# Reshaping a minibinder against bis(5'-adenosyl)-triphosphatase

The target was a eukaryotic bis(5'-adenosyl)-triphosphatase, an enzyme that cleaves diadenosine triphosphate. The site lay along a short strand near its N-terminus, with the flanking loops and a nearby helix from the other end of the chain.

Target sequence: MYHFGRNIISKSQVFYETLSSYCLVNLKPLVPGHVLIVSKNKTDRVMNLTVEETTDLWLTARKVAEKLEPYYKASAFTFAIQDGKDAGQTVPQVHIHVIPRTPRDIEPNDKVYKMLEDEERKARTLDEMSNEAEELRKLFD

The starting design, a 78-residue minibinder: GTEEYEEFFSDRGLDIAMNEVEDNTFELSLFRAKTGKVIAEFSYDADEEDEDLSEDEADEEVYEDLLQRAKEYLEENQ

Backbone model:
Amino acid sequence: MYHFGRNIISKSQVFYETLSSYCLVNLKPLVPGHVLIVSKNKTDRVMNLTVEETTDLWLTARKVAEKLEPYYKASAFTFAIQDGKDAGQTVPQVHIHVIPRTPRDIEPNDKVYKMLEDEERKARTLDEMSNEAEELRKLFD
Amino acid sequence: GTEEYEEFFSDRGLDIAMNEVEDNTFELSLFRAKTGKVIAEFSYDADEEDEDLSEDEADEEVYEDLLQRAKEYLEENQ
């Protein structure tokens, strides 16, 4: 089973996986293609990951961004980690936000970091998440 | 471990998701893997657990309770 903090993630929401990481469509995406790269290690802090887990997490994020860029017609990416509760982490498991960016999608640009902390965003349905994950799986070998 | 539950549901063409929907309240959804149709839902209020449990121990009890109830539901409604 895929754990994300205290939640169990449906397999239908996962679109890519490595030995130590998995990739998940977002319940509350900021923009189209906002996905999560989640460490399978249940620790909540980046500094508690091994070198191998840290390397795998970031290489996975890089590979995911390479596939999402043409799919979402992105011109840039925001990569963010909220490491620990005082940095805005709400799910206590290490994960990288991968956020495709297009011109003027968020103005001013720095608002993206505030929006990550906003818990008032409307969650989407399991169906919407599953449909996106199915499309994204097609981008990987 | 939860892997035996995952196999049980997968063998029946089912999938699960579990979410904390309110502070210390959890919901497990049991649904058909190919259609996404929800078959059953179960909830657990972790505030009713023993205060001496660590957060990890309390979470393990939630997982076990909800997964076992979903399994028993299927066994009774075959």

The binder laid its first strand beside the target's, with a backbone hydrogen bond between binder Met18 and target Ile8. Binder Glu20, Asn24, Phe26 and Asp59 gathered around target Arg6, while binder Asp15 hydrogen-bonded to target Ser10. Each mutant was built on the current lead, the best design up to that point. All structures and outcomes here were computed, not measured in an assay.

## 1. Phe31 to Trp, Asp59 to Lys

Judged against the starting design, Phe31 to Trp with Asp59 to Lys greatly diminished predicted binding. Phe31, on the binder's second strand, had rested against target Ser10, and Asp59, on its third helix, had formed a salt bridge with target Arg6.

The mutant could not be placed reliably on the target. A lysine may have repelled the arginine, or the larger ring may have crowded the serine, but the two effects could not be separated.

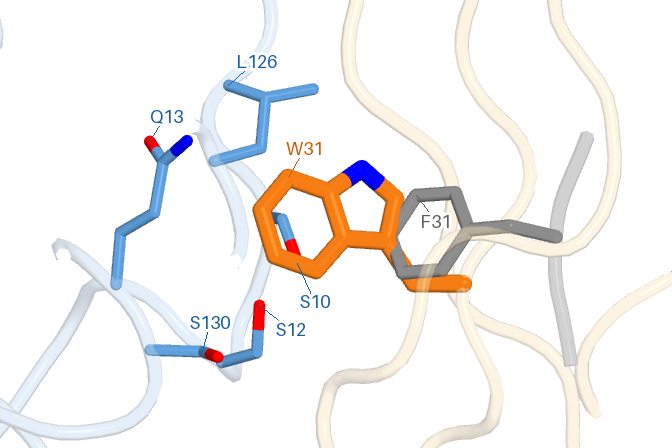
Phe31 to Trp near target Ser10, Ser12 and Leu126, with the old side chain in gray, the new one in orange and target residues in blue. Throughout, dashed lines are the polar contacts of just the one model drawn; some don't hold up in repeat predictions, and the text doesn't count them.

## 2. Glu55 to Asp

With Glu55 to Asp, the binder's predicted hold on the target was essentially unchanged. This third-helix position made no lasting contact with either acid in place, so shortening it plausibly cost little. Binder Asp59 stopped packing against target Arg6 but kept its salt bridge. The starting design remained the current lead.

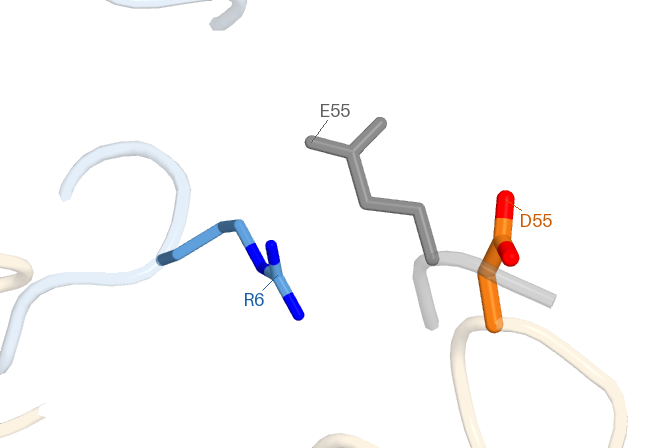
Glu55 to Asp, shown with target Arg6.

## 3. Asn19 to Gln

In the Asn19 to Gln mutant, predicted recognition of the target was about equal to that of the current lead. On the first strand, asparagine had only grazed target Asn7. The longer glutamine also brushed target Leu27, but its amide found no firm partner, and the mutation was set aside.

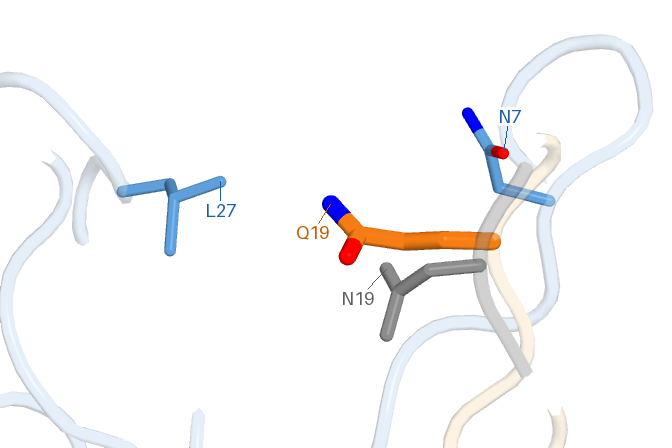
Asn19 to Gln beside target Asn7 and Leu27.

## 4. Tyr5 to Phe, Asp15 to His

Compared with the current lead, Tyr5 to Phe with Asp15 to His weakened predicted binding, and neither was kept. Position 5, in the first helix, lost a faint contact with target Met1. On the first strand, His15 traded the aspartate's hydrogen bond to target Ser10 for bonding and packing with target Ser12.

Other contacts shifted too, including the loss of a salt bridge from binder Glu6 to target Lys11. Ser10 may prefer a compact carboxylate as its partner, though either mutation could have been responsible.

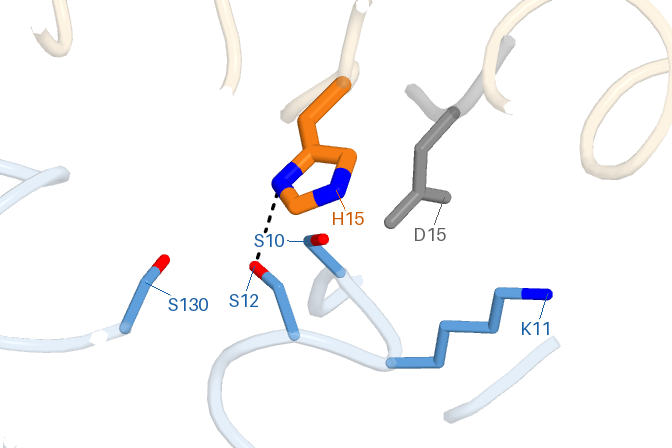
Asp15 to His near target Ser10, Lys11 and Ser12.

## 5. Ile16 to Phe, Val21 to Ile, Phe31 to Val, Val38 to Thr

With Ile16 to Phe, Val21 to Ile, Phe31 to Val and Val38 to Thr, the modelled hold tightened, and this mutant became the current lead. Phe16, on the first strand, met target Met1 and Ile8 as isoleucine had, perhaps covering these hydrophobic side chains more fully. Ile21 made no persistent contact.

The smaller Val31 only skimmed target Ser10 and Leu126, and Thr38, in a loop, came just within reach of Leu126. Binder Thr35 gained a backbone hydrogen bond to target Ser130, while some contacts with target His3, Arg6 and Lys11 disappeared. Removing the ring at 31 may have let the loop approach the target helix, but no single mutation could be credited.

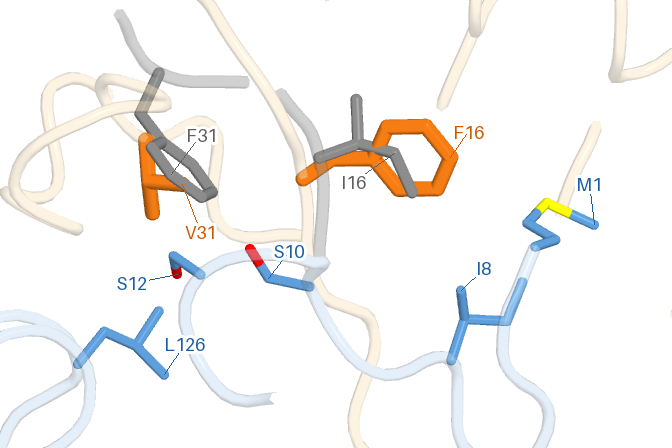
Ile16 to Phe and Phe31 to Val, with target Met1, Ile8, Ser10 and Leu126.

## 6. Asp15 to Asn, Phe26 to Leu

In the mutant combining Asp15 to Asn and Phe26 to Leu, predicted recognition was far poorer than in the current lead. Asp15 had hydrogen-bonded to target Ser10 and the backbone of target Lys11. Neutral asparagine bonded to target Ser12 instead, echoing the histidine.

Leu26, on the second strand, still lay against target Arg6, but without an aromatic face to offer the positive charge. Binder Thr35 lost its bond to target Ser130, and binder Glu55 lost a salt bridge to Arg6 that it made in the current lead. Either mutation could have hurt, and both were dropped.

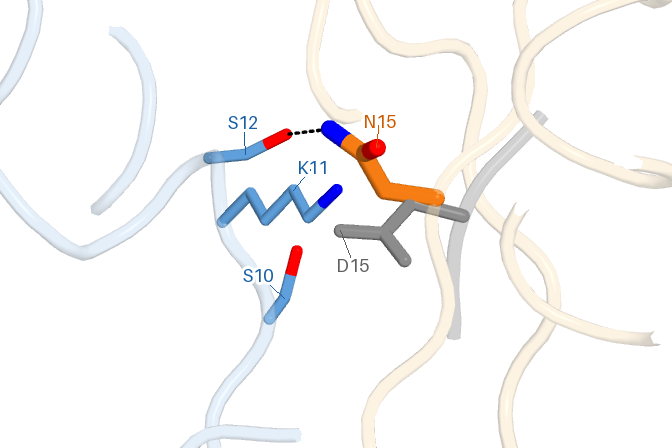
Asp15 to Asn beside target Ser10, Lys11 and Ser12.

## 7. Phe16 to Ile, Phe26 to Tyr

Set against the current lead, Phe16 to Ile with Phe26 to Tyr reduced predicted binding. Ile16 still reached target Met1 and Ile8. Tyr26 added a hydrogen bond to target Arg6, and binder Asp59 packed there again, but binder Asn24 and Glu55 lost their polar links to that arginine.

The hydroxyl may have displaced other partners, or the smaller residue at 16 may have fitted less well. Both phenylalanines stayed.

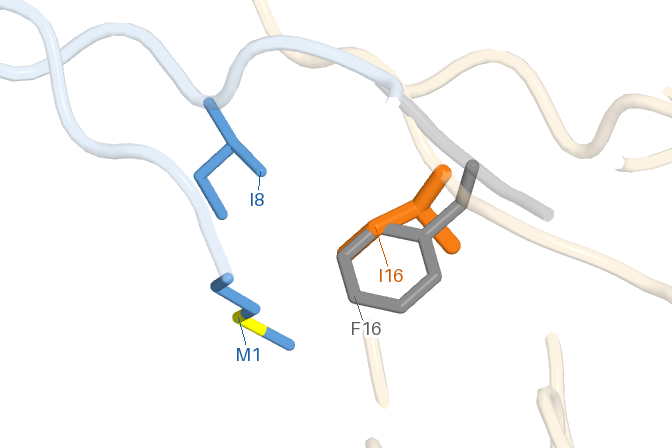
Phe16 to Ile next to target Met1 and Ile8.

## 8. Thr2 to Val, Asp15 to Phe, Glu20 to Asp, Thr38 to Pro

With Thr2 to Val, Asp15 to Phe, Glu20 to Asp and Thr38 to Pro, the predicted hold loosened sharply, and all were discarded. No dependable bound arrangement emerged, leaving only the old contacts as clues.

Phenylalanine could not reproduce the side-chain hydrogen bonds of Asp15, and a shorter acid at 20 might have struggled to reach target Arg6. Thr2 had leaned on target Met1, and proline could have distorted the loop near target Leu126.

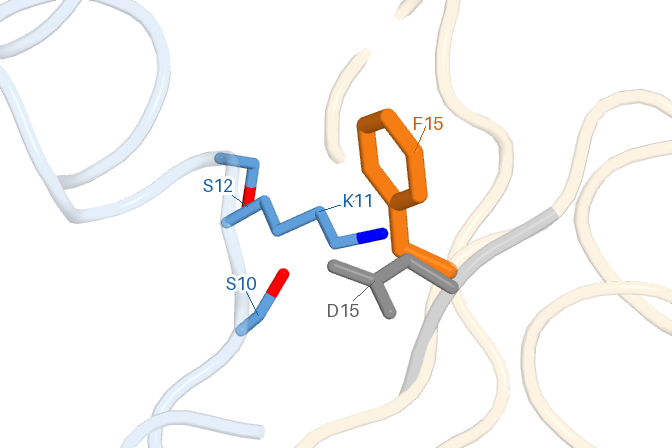
Asp15 to Phe, overlaid on the earlier design's pose, with target Ser10, Lys11 and Ser12.

## 9. Glu6 to Ala

In the Glu6 to Ala mutant, computed recognition roughly matched that of the current lead. Trimming this first-helix side chain removed its packing against target Met1, which suggested that the contact contributed little. Glu6 was retained.

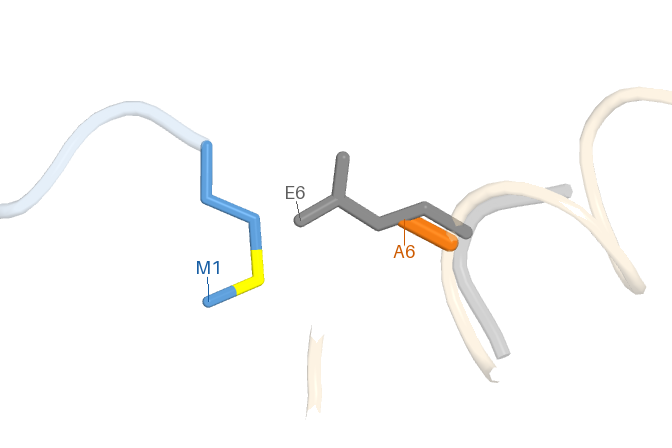
Glu6 to Ala near target Met1.

## 10. Tyr63 to Phe

Relative to the current lead, Tyr63 to Phe brought no clear change in predicted binding. Without its hydroxyl, this third-helix ring lost a hydrogen bond to the backbone of target Arg6, but it stayed against target Ile8 and now met target Met1. Added hydrophobic contact may have offset the lost bond. The tyrosine stayed.

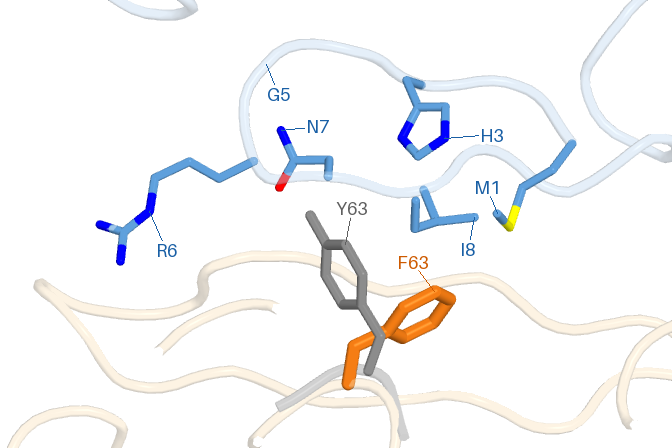
Tyr63 to Phe among target Met1, Arg6 and Ile8.

## 11. Met18 to Ile

With Met18 to Ile, the predicted grip on the target tightened, and the mutation joined the current lead. Both residues paired their backbone with target Ile8 and packed against it, so the contacts alone did not explain the gain. Isoleucine is β-branched and favors strands, and it may have steadied the pairing better than flexible methionine.

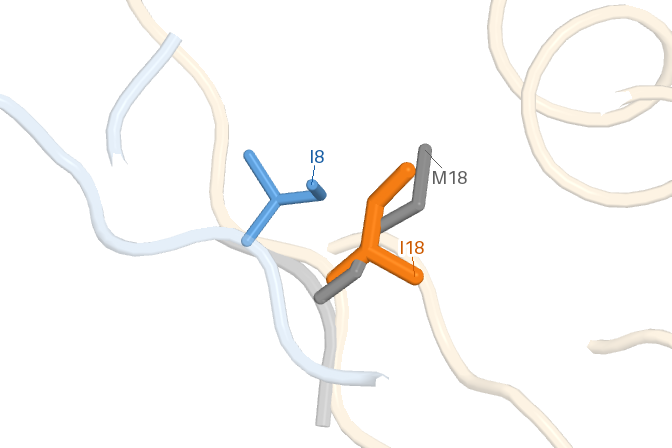
Met18 to Ile against target Ile8.

## 12. Glu6 to Lys, Thr35 to Val

In the mutant carrying Glu6 to Lys and Thr35 to Val, predicted recognition fell below that of the current lead, so neither was adopted. Lys6 kept only a glancing contact with target Met1, and Val35 brushed target Asp127 and Ser130 just as threonine had. Binder Asp15 stopped packing against target Lys11.

The reversed charge, or a nonpolar group beside two polar target residues, might have been unfavorable, but these small shifts left the cause open.

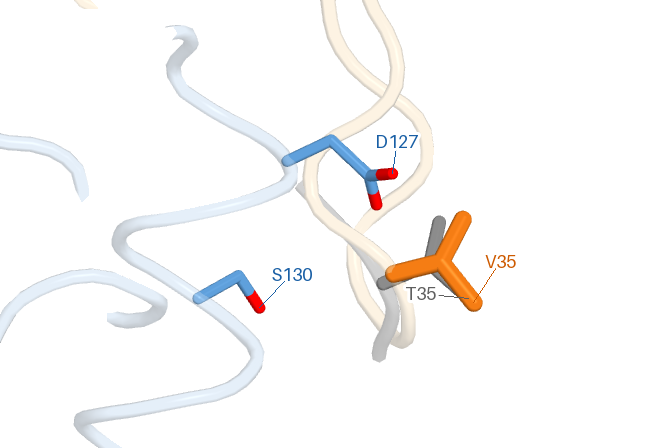
Thr35 to Val near target Asp127 and Ser130.

## 13. Glu6 to Met, Ala17 to Leu, Glu20 to Arg, Val31 to Ile

Judged against the current lead, Glu6 to Met, Ala17 to Leu, Glu20 to Arg and Val31 to Ile together diminished predicted binding. Met6 preserved the contact with target Met1, Leu17 settled against target Ser10 and Leu126, and Ile31 touched the target only lightly.

Arg20 kept the backbone hydrogen bond to target Asn7 but replaced a salt bridge with a positive charge next to target Arg6, which also lost its bond to binder Asn24. Repulsion plausibly outweighed the extra packing, though it was not tested alone. None of the mutations was kept.

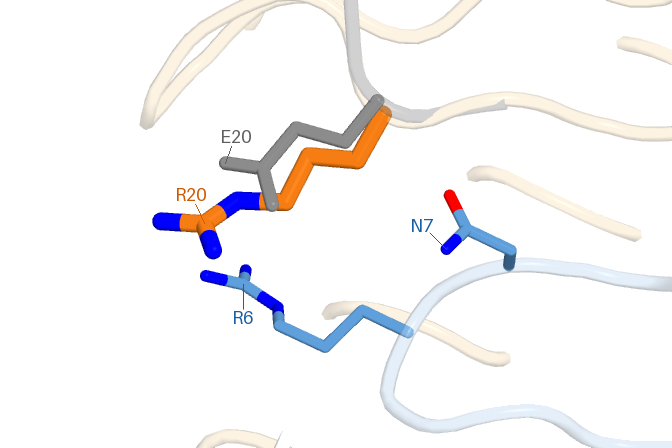
Glu20 to Arg beside target Arg6 and Asn7.

## 14. Asn19 to Gln, Phe26 to Trp

With Asn19 to Gln and Phe26 to Trp, the computed hold strengthened, and both entered the current lead. Gln19 now packed against target Ile9 and hydrogen-bonded to target Gln13. The broad Trp26 ring covered target Asn7 as well as Arg6.

Binder Gly36 and Thr38 gained hydrogen bonds to target Ser130 and Asp127, respectively, while some packing at target Met1 and Lys11 was lost. Glutamine alone had made little difference in mutant 3, so its new contacts may have depended on the tryptophan or on the mutations adopted in between.

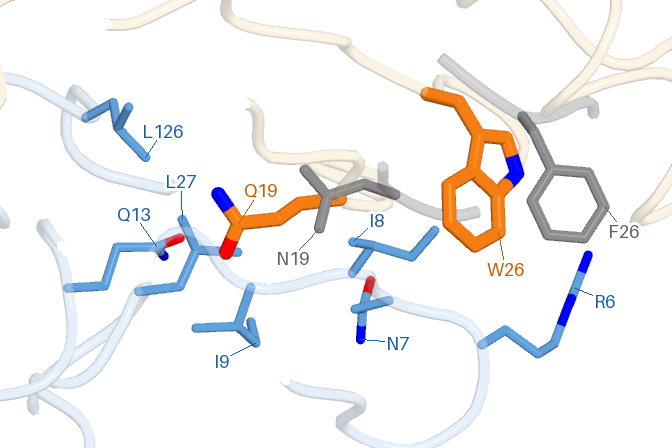
Asn19 to Gln and Phe26 to Trp, with target Arg6, Asn7, Ile9 and Gln13.

## 15. Glu55 to Asp

When Glu55 to Asp was tried in this background, predicted recognition stayed about level with the current lead. The glutamate only grazed target Arg6 by now, so the shorter aspartate apparently gave up little by losing touch. Glu55 remained.

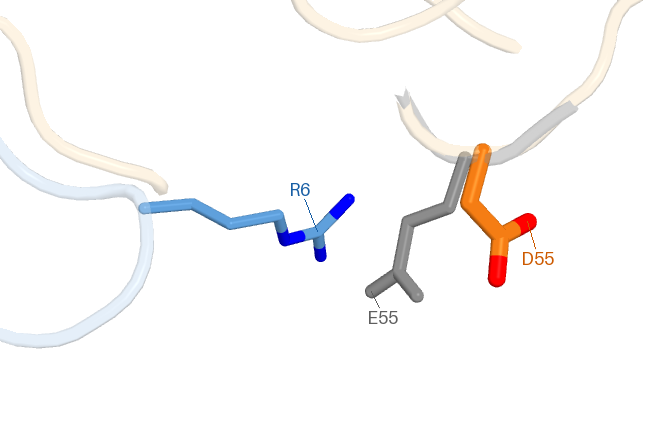
Glu55 to Asp, drawn with target Arg6.

## 16. Gly36 to Ala

Compared with the current lead, Gly36 to Ala left predicted binding much the same and was not taken forward. This loop residue hydrogen-bonded to target Ser130 through the backbone, and the bond survived the added methyl group.

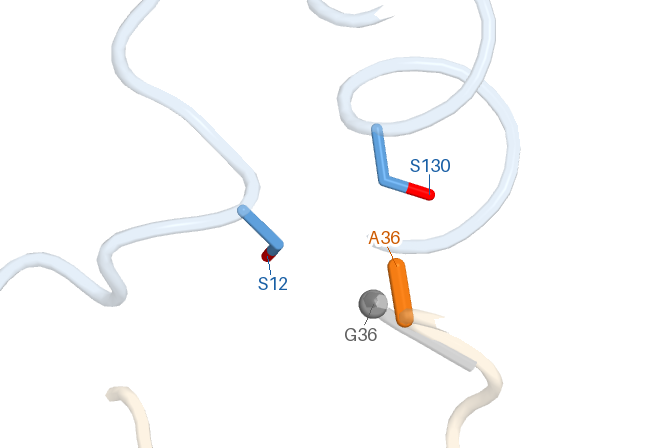
Gly36 to Ala near target Ser12 and Ser130.

## The best design

Mutant 14 was the best overall, with a confidently modelled interface and far better predicted binding than the start. It carried Ile16 to Phe, Met18 to Ile, Asn19 to Gln, Val21 to Ile, Phe26 to Trp, Phe31 to Val and Val38 to Thr.

Final sequence: GTEEYEEFFSDRGLDFAIQEIEDNTWELSLVRAKTGKTIAEFSYDADEEDEDLSEDEADEEVYEDLLQRAKEYLEENQ

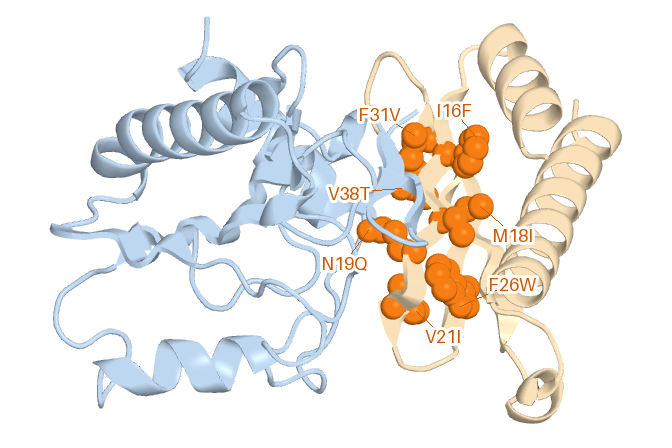
The final complex, with the target in pale blue, the binder in pale orange and side chains that differ from the start as orange spheres.

## What this target wants

The predictions favored a binder strand paired with target Ile8 and backed by hydrophobic side chains. Isoleucine at binder position 18 was the only gain traced to a single mutation. Phe16 against target Ile8, Gln19 reaching target Gln13, Ile21 against target Ala123 and a small Val31 were favored within combinations.

Around target Arg6, they favored a broad aromatic ring at binder position 26 and acids at 20 and 59. Target Ser10 and Lys11 appeared best served by aspartate at binder position 15, and target Asp127 and Ser130 by hydrogen bonds from loop positions 38 and 36.

The predictions argued against positive charge near target Arg6 and against replacing binder Asp15. Every such mutant fared worse, although each carried other mutations too. Alanine at binder position 6 or 36, aspartate at 55 and phenylalanine at 63 were tolerated without a predicted benefit.